# Shaping an antibody interface on UXT

Target, protein UXT from Aphidomorpha: MSSSSSQSQSGEQRVAKFETFINDVLKDSLKQISAALDVINDQISELEDVRNTVDTMSQLAGELPAGKPLKTRVNVGCDFFMQANADVRTFLVCVGLGCYVEYTRDETLAHVRVRTKLLKERADDLRDQGARVRAQITLALHCIQAEQGLL

Starting antibody Fv: VH: DVQLVESGGGLVQPGGSRKLSCAASGFTFSRNDMHWVRQAPEMGLEWVAYINQGGDLKYYGDTVKGRFTISRDNPKNTLFLQMTSLRSEDTAMYYCARKIDSDTEYLTGFEYWGQGTSVTVSS VL: NIMLTQSPSSLAVSAGERVTMSCKSTQSLYLSVFKKNQLAWYQQKPGQSPKLLIYWASTRDSGVPDRFTGSGSGTDFTLTINSVQPEDLAVYYCHQENLIHTFGGGTKLEIK

In silico complex, binder last:
Amino acid sequence: MSSSSSQSQSGEQRVAKFETFINDVLKDSLKQISAALDVINDQISELEDVRNTVDTMSQLAGELPAGKPLKTRVNVGCDFFMQANADVRTFLVCVGLGCYVEYTRDETLAHVRVRTKLLKERADDLRDQGARVRAQITLALHCIQAEQGLL
Amino acid sequence: DVQLVESGGGLVQPGGSRKLSCAASGFTFSRNDMHWVRQAPEMGLEWVAYINQGGDLKYYGDTVKGRFTISRDNPKNTLFLQMTSLRSEDTAMYYCARKIDSDTEYLTGFEYWGQGTSVTVSS
Amino acid sequence: NIMLTQSPSSLAVSAGERVTMSCKSTQSLYLSVFKKNQLAWYQQKPGQSPKLLIYWASTRDSGVPDRFTGSGSGTDFTLTINSVQPEDLAVYYCHQENLIHTFGGGTKLEIK
Repeated sequence: MSSSSSQSQSGEQRVAKFETFINDVLKDSLKQISAALDVINDQISELEDVRNTVDTMSQLAGELPAGKPLKTRVNVGCDFFMQANADVRTFLVCVGLGCYVEYTRDETLAHVRVRTKLLKERADDLRDQGARVRAQITLALHCIQAEQGLL
Repeated sequence: DVQLVESGGGLVQPGGSRKLSCAASGFTFSRNDMHWVRQAPEMGLEWVAYINQGGDLKYYGDTVKGRFTISRDNPKNTLFLQMTSLRSEDTAMYYCARKIDSDTEYLTGFEYWGQGTSVTVSS
Repeated sequence: NIMLTQSPSSLAVSAGERVTMSCKSTQSLYLSVFKKNQLAWYQQKPGQSPKLLIYWASTRDSGVPDRFTGSGSGTDFTLTINSVQPEDLAVYYCHQENLIHTFGGGTKLEIK
């Protein structure tokens, strides 16, 4: 009796195991890495927005007589505005655990730089992890083709 | 703006050696798998080699296996093809190529190609 | 090895005509991991590098005109150009990839 159907059935079982591993483990790992990268990229974008706001407020303060607060309008929703006075000399910065510290312009920019660097380092680590998972997917796809014995 | 620029081609004698380079710009080179594909004059396309992002996984077409070595220098954004024991049938335009830039999609085809560098193996 | 056979090897049509060309594989290109058929189509105009048209058998690459349609599954795949334009003069290649890549022999399209 030919053993080809027995080998084909066993090979199909091994292929299914590789496919399950890719779909249930490796793809899920990539989804988790991608979601974490999205969060980090949003945080970096927020820090870039903070830097731009600090630069804008510093520029406006330089255009005012010394010691005068900047008058501005704050959007309170639905394009309804109220007038506010802002002290653009210092900023409240979240430093973690719900704690805020009052910083100067230069301290705020230094905090943004340090925080951005740390976030970029974490993003690079996640990208390296993603590269390793993608390499495992590539290897598993090769194993599937080898098991199919069609080469 | 993604760019791939091949260089290092030219005329070489049979049995000789040649190292091709591909300078990459406009994308994060170290996060992308890279390929070499060649095309002999008036002929179709033939895949030559693959290298993964880290350079630790490499595959070759049967016609070049044992004679060609793919490598990369990620800090310099450069892909290489070291060719040895060259034969007349290795005469071709050599392209470097990269797939669509996606973290979640695989096996999408080559989105980006260089203009190619010509290798002629003669006399 | 997976081999890809393209037909016809060449054809000539008038602008505005519908063109269909075939790519047949010696093995199924369906990948259950992705629930898709892995096949790509390229256009190579004279003197140019190949340009990706279609991937995953039927997905148009960004910027590819709607007149290009990929179809088929398993072992039989088709590229259709619904209204051929003069700029479509090219050789068209199909391509399958696992880590061992294969291209078809090409179909040369000429415009009368």

The site is largely helical. The heavy chain (HC) meets mainly the target stretch from D124 to H142, while the light chain (LC) reaches E19 to K27 and L141 to Q145. Antibody residues carry HC or LC and are numbered sequentially along each chain; unprefixed residues belong to the target.

All structures and binding outcomes here are computed, not measured. Each variant is compared with the parent, the best design up to that point.

## The heavy-chain loops

What does HC R31->K do? The arginine forms a salt bridge with D124 and rests against R127 despite their shared charge. Predicted affinity is lower, and the model cannot place the variant reliably. Charge is conserved, so arginine's reach or flat guanidinium group may matter.

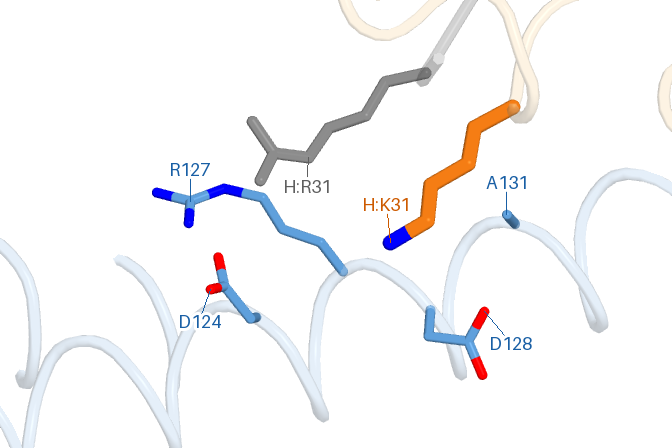
HC R31->K near D124, R127 and D128, with the old side chain gray, the new one orange and target residues blue. Only one of the repeated predictions is pictured each time, with dashes for its possible hydrogen bonds; the text follows the consensus of the predictions, so the two can differ.

How do HC Y59->V, HC D103->Q, HC Y106->N and LC Q27->M fare together? The original residues, respectively, lie against H142, pair with R134, cover L30, R134 and I137, and graze L150. The variant underperforms in silico, with no dependable binding pose. Losing two rings and a salt bridge could explain this, though no mutation is isolated.

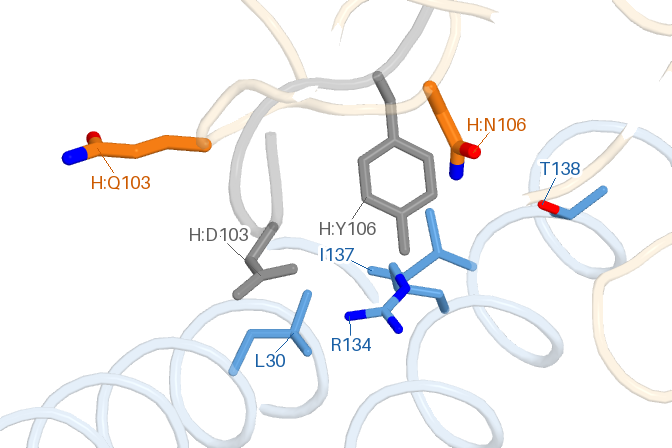
HC D103->Q and HC Y106->N, overlaid on the parent's pose, near L30, R134 and I137.

What about HC Y59->N alone, replacing the ring beside H142? The prediction is essentially unchanged, so the parent stays. Asparagine makes no lasting contact, and LC N98 lets go of Q145. These contacts appear dispensable here.

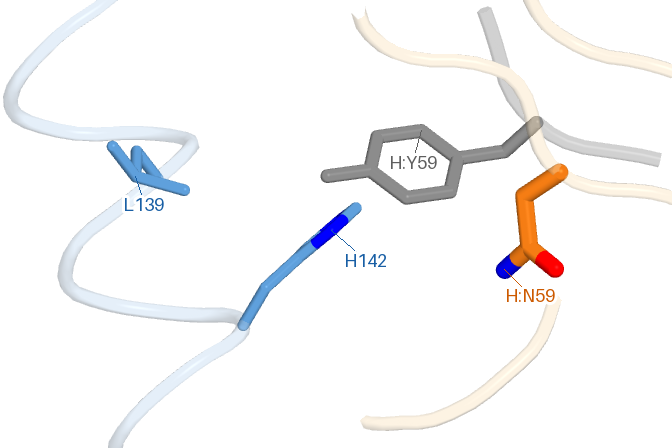
HC Y59->N near L139 and H142.

## The light-chain loops and their neighbours

How does LC V33->F fare? The valine nestles against E19 and I22, and its backbone hydrogen-bonds to K27. The variant comes out behind in the prediction, and its placement is uncertain. A ring may be too bulky for this spot.

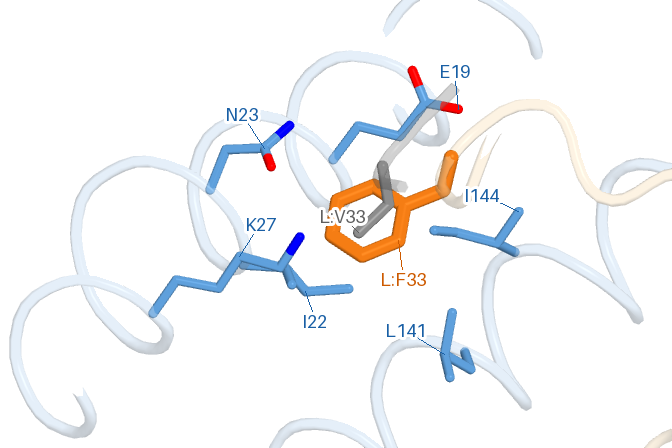
LC V33->F among E19, I22, N23 and K27.

Does LC I100->L matter, given that the isoleucine has no consistent target contact? The swap is predicted to be harmful, and no trustworthy pose emerges. Contacts do not explain this; the branching may influence the shape of CDR-L3.

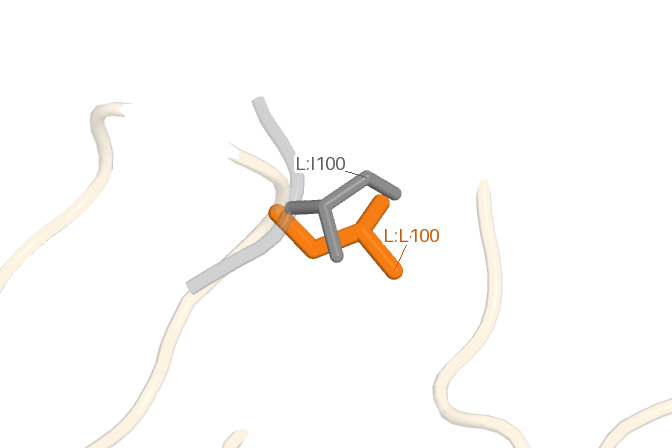
LC I100->L, with no target residue close enough to show.

What follows from HC R31->N, HC L57->I, HC Y106->R and LC L99->R? HC R31 meets D124 and R127, HC L57 brushes T138, HC Y106 covers L30, R134 and I137, and LC L99 leans on H142. The modelled interface deteriorates, leaving no clear pose. Putting arginines where nonpolar surfaces packed is one plausible cause among several.

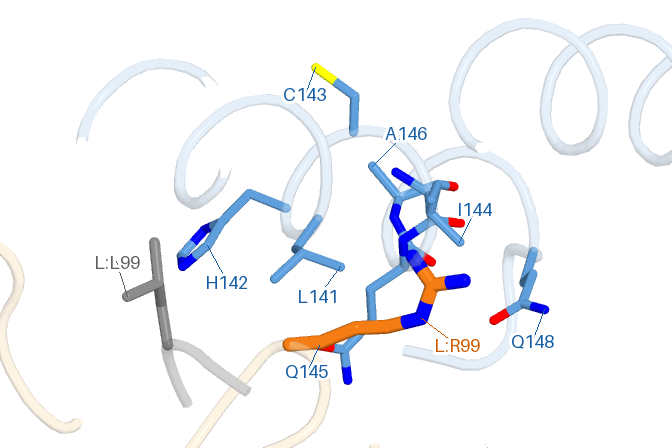
LC L99->R, overlaid on the parent's pose, near L141, H142 and Q145.

And LC V33->D, at the valine touching E19, I22 and K27? Predicted affinity drops, again without a reliable pose. A carboxylate would probably repel E19 and suit I22 poorly.

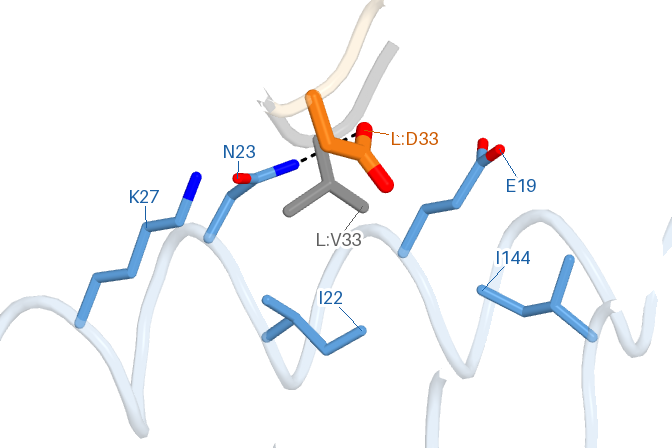
LC V33->D near E19, I22 and K27.

## Around the R134–H142 helix

What happens with HC Y106->F, which removes the hydroxyl from the ring on L30, R134 and I137? The variant comes out far ahead in the prediction and becomes the parent. Phenylalanine keeps all three contacts, while HC Y50 gains T138, HC L57 gains A135 and LC I100 gains L151. Without a hydroxyl to bury, the ring likely sits more comfortably in this largely nonpolar patch, letting other loops settle closer.

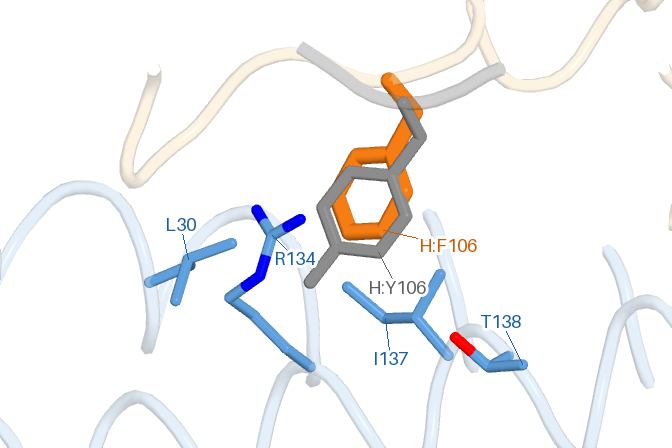
HC Y106->F against L30, R134 and I137.

How do HC Y59->W, HC D103->K, LC S32->H and LC L99->I combine? In the parent, HC Y59 touches H142, the HC D103 backbone bonds to R134, LC S32 bonds to E19, and LC L99 contacts T138, L141, H142 and Q145. The set is predicted to be harmless but no help, and is not kept. Tryptophan adds T138 and lysine forms a salt bridge with D38. Histidine loses the E19 bond, and isoleucine gives up T138 but gains a backbone bond to Q145. Gains and losses may cancel.

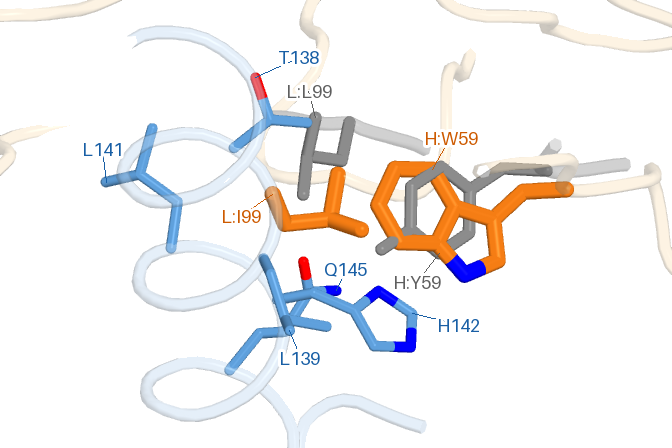
LC L99->I and HC Y59->W near T138, L141, H142 and Q145.

What does HC F29->I do at a position with no stable target contact? Predicted affinity is higher, and the mutation is carried forward. Isoleucine also stays off the target. Elsewhere, HC L57 picks up L139, while HC Y50 leaves T138 and HC S102 loses its backbone bond to R134. The effect is presumably indirect, perhaps through loop packing.

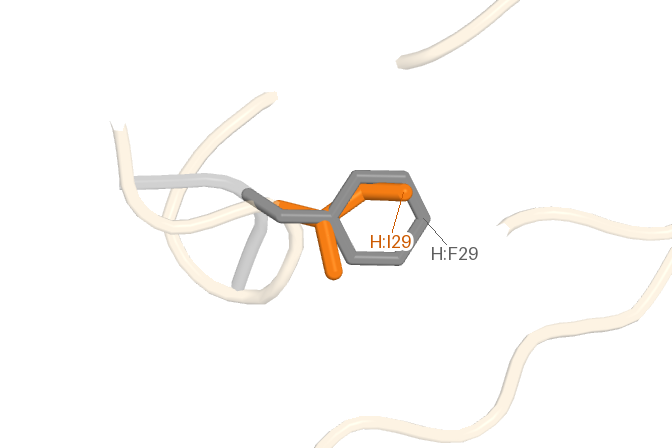
HC F29->I, with no target residue near enough to draw.

How does LC F34->K fare, replacing the ring on L141? It underperforms in silico. Lysine only skims the like-charged K27. HC F106 leaves L30 and R134 and, along with HC L107, takes up L141. The lost ring may have covered that leucine, leaving HC F106 to occupy its own patch.

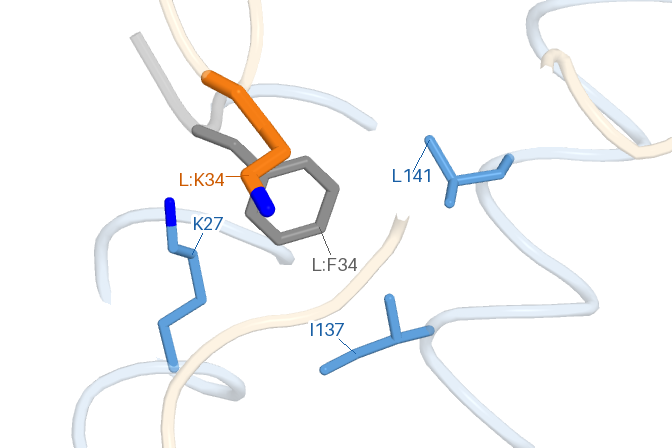
LC F34->K near K27, I137 and L141.

What comes of HC G54->L, HC D56->S, HC T104->I and HC T108->N? HC G54 and HC T108 make no regular contact, HC D56 grazes A135, and HC T104 lies on L30 and K31. The modelled interface improves, and all four enter the parent. Leucine reaches A131 and R132, isoleucine sits on K31 and S34, and the other two add no contacts. HC Y59 gains a hydrogen bond to H142, LC N98 gains a backbone bond to Q145 and LC L99 reaches L151, although HC R31 loses a salt bridge with D128. Added nonpolar packing is a likely contributor, but credit belongs to the set.

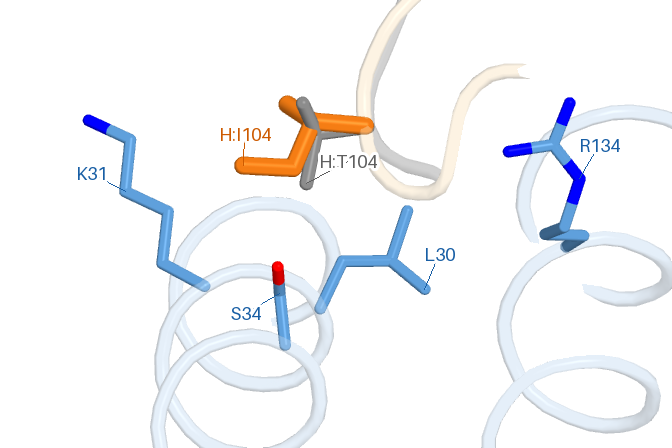
HC T104->I near L30, K31 and S34.

What about HC R31->H, HC L57->F, HC S102->V and LC N98->G? The old residues, in order, touch R127, cover A135 and T138, bond to R134 through the backbone, and hydrogen-bond to Q145. The variant comes out behind in the prediction. Histidine and valine keep their contacts and phenylalanine adds L139, but glycine loses both bonds to Q145, and LC L99 leaves L151. A looser CDR-L3 may be responsible, as may the loss of the arginine.

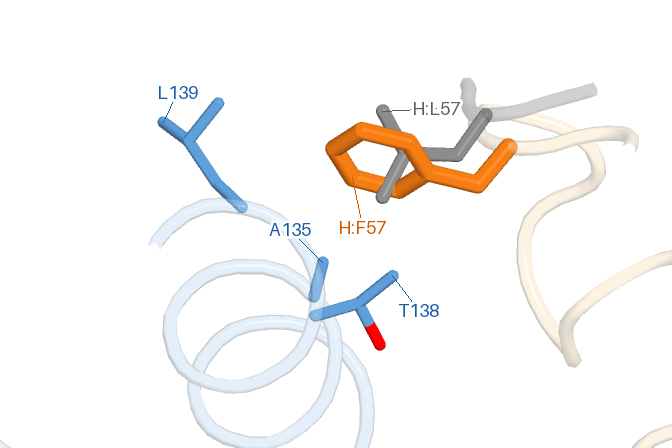
HC L57->F beside A135, T138 and L139.

How do HC L57->Y, HC Y59->S, HC F106->Y and LC Q27->Y fare? HC L57 covers A135 and T138, HC Y59 bonds to H142, HC F106 sits on L30, R134 and I137, and LC Q27 touches L150. Predicted affinity is much lower. HC Y57 leaves A135 and bonds to H142, HC S59 loses contact, and LC Y27 keeps L150. HC Y106 leaves L30 and hydrogen-bonds to T138 and the R134 backbone. Given the earlier single swap, the restored hydroxyl is the leading suspect: new hydrogen bonds need not repay displaced packing.

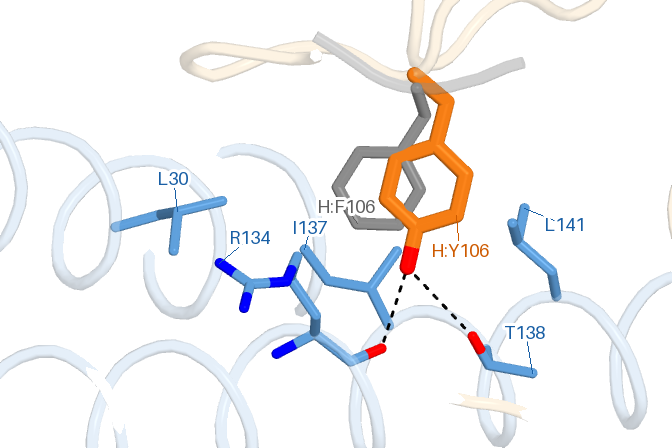
HC F106->Y among L30, R134, I137, T138 and L141.

## CDR-L1 and the E19–K27 edge

What does LC V33->I do, where valine now touches E19, I22 and N23 and bonds to K27 through its backbone? The prediction holds level, and the parent stays. Isoleucine preserves these contacts and adds L141. There seems to be room for one more carbon, with little reward.

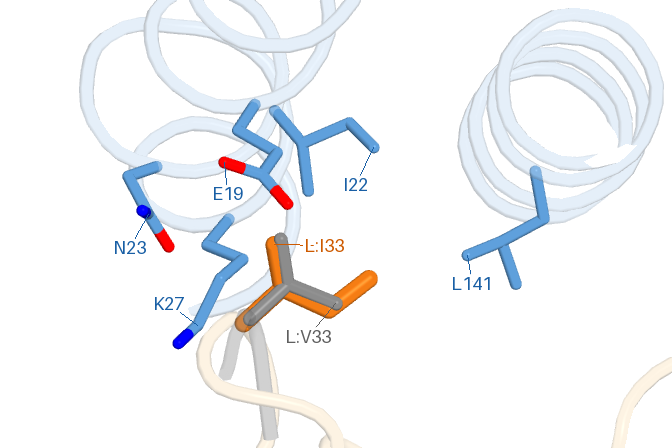
LC V33->I near E19, I22, N23, K27 and L141.

Does LC K35->N matter, when the lysine has no persistent target contact? It makes no appreciable difference in silico and is not adopted. Asparagine stays clear too, suggesting that this charge contributes little.

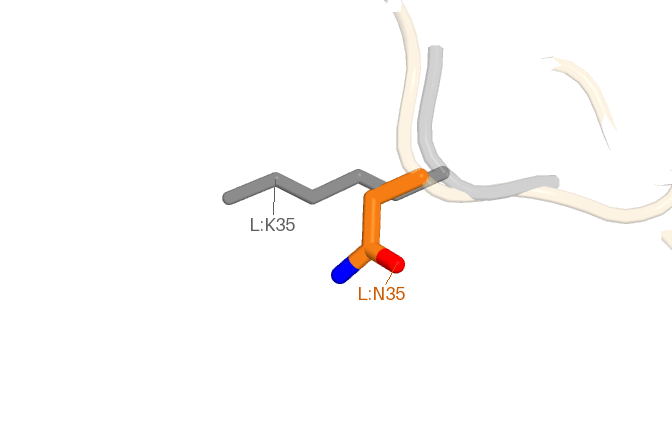
LC K35->N, with no target residue in drawing range.

What results from HC L54->I, HC I104->V, LC S32->G and LC V33->Y? HC L54 rests on A131 and R132, HC I104 on K31 and S34, LC S32 bonds to E19, and LC V33 fits against E19, I22 and N23. The modelled interface deteriorates sharply. The first three replacements make only glancing contact. Tyrosine hydrogen-bonds to N23 and K27 but loses I22, while LC N98 loses its bonds to Q145 and LC Q27 leaves L150. The ring may shift the antibody, though weakened packing elsewhere could matter as much.

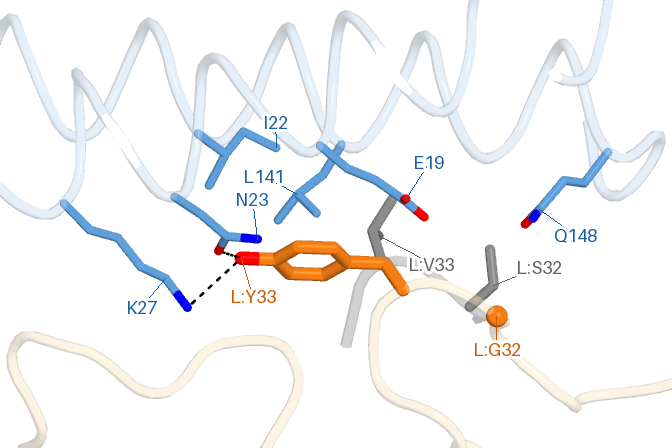
LC V33->Y and LC S32->G near E19, I22, N23 and K27, with the parent overlaid on the variant's pose.

## The whole interface

The best design carries HC F29->I, HC G54->L, HC D56->S, HC T104->I, HC Y106->F and HC T108->N, with the light chain unchanged. It far outperforms the start in silico, although its predicted interface is only moderately certain.

Its sequence: VH: DVQLVESGGGLVQPGGSRKLSCAASGFTISRNDMHWVRQAPEMGLEWVAYINQLGSLKYYGDTVKGRFTISRDNPKNTLFLQMTSLRSEDTAMYYCARKIDSDIEFLNGFEYWGQGTSVTVSS VL: NIMLTQSPSSLAVSAGERVTMSCKSTQSLYLSVFKKNQLAWYQQKPGQSPKLLIYWASTRDSGVPDRFTGSGSGTDFTLTINSVQPEDLAVYYCHQENLIHTFGGGTKLEIK

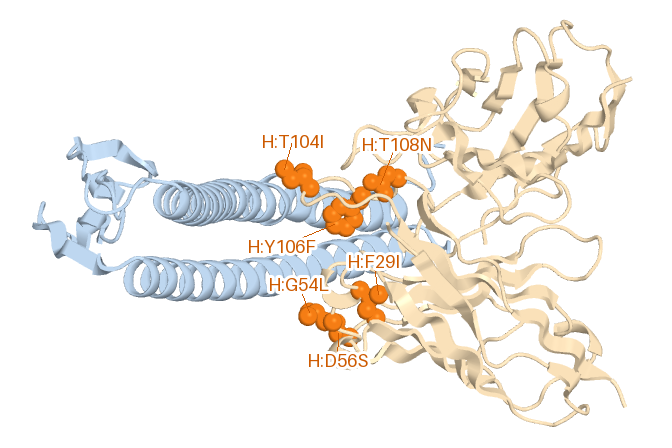
The final complex, with the target pale blue, the antibody pale orange and the changed side chains as orange spheres.

The predictions most clearly favor a ring without a hydroxyl at HC 106, against L30, R134 and I137. They also favor a compact, branched nonpolar residue at LC 33 beside I22, phenylalanine over lysine at LC 34 on L141, and arginine over lysine at HC 31 near R127. Isoleucine is preferred at HC 29 and LC 100, probably for indirect reasons.

Leucine at HC 54 and isoleucine at HC 104 extend the modelled packing to A131, R132, K31 and S34, though their support comes only from grouped mutations. HC 59 and LC 35 appear more forgiving, as each accepts asparagine. The predictions argue against polar groups at HC 106, bulky rings or an acid at LC 33, and trading well-seated nonpolar contacts for extra hydrogen bonds.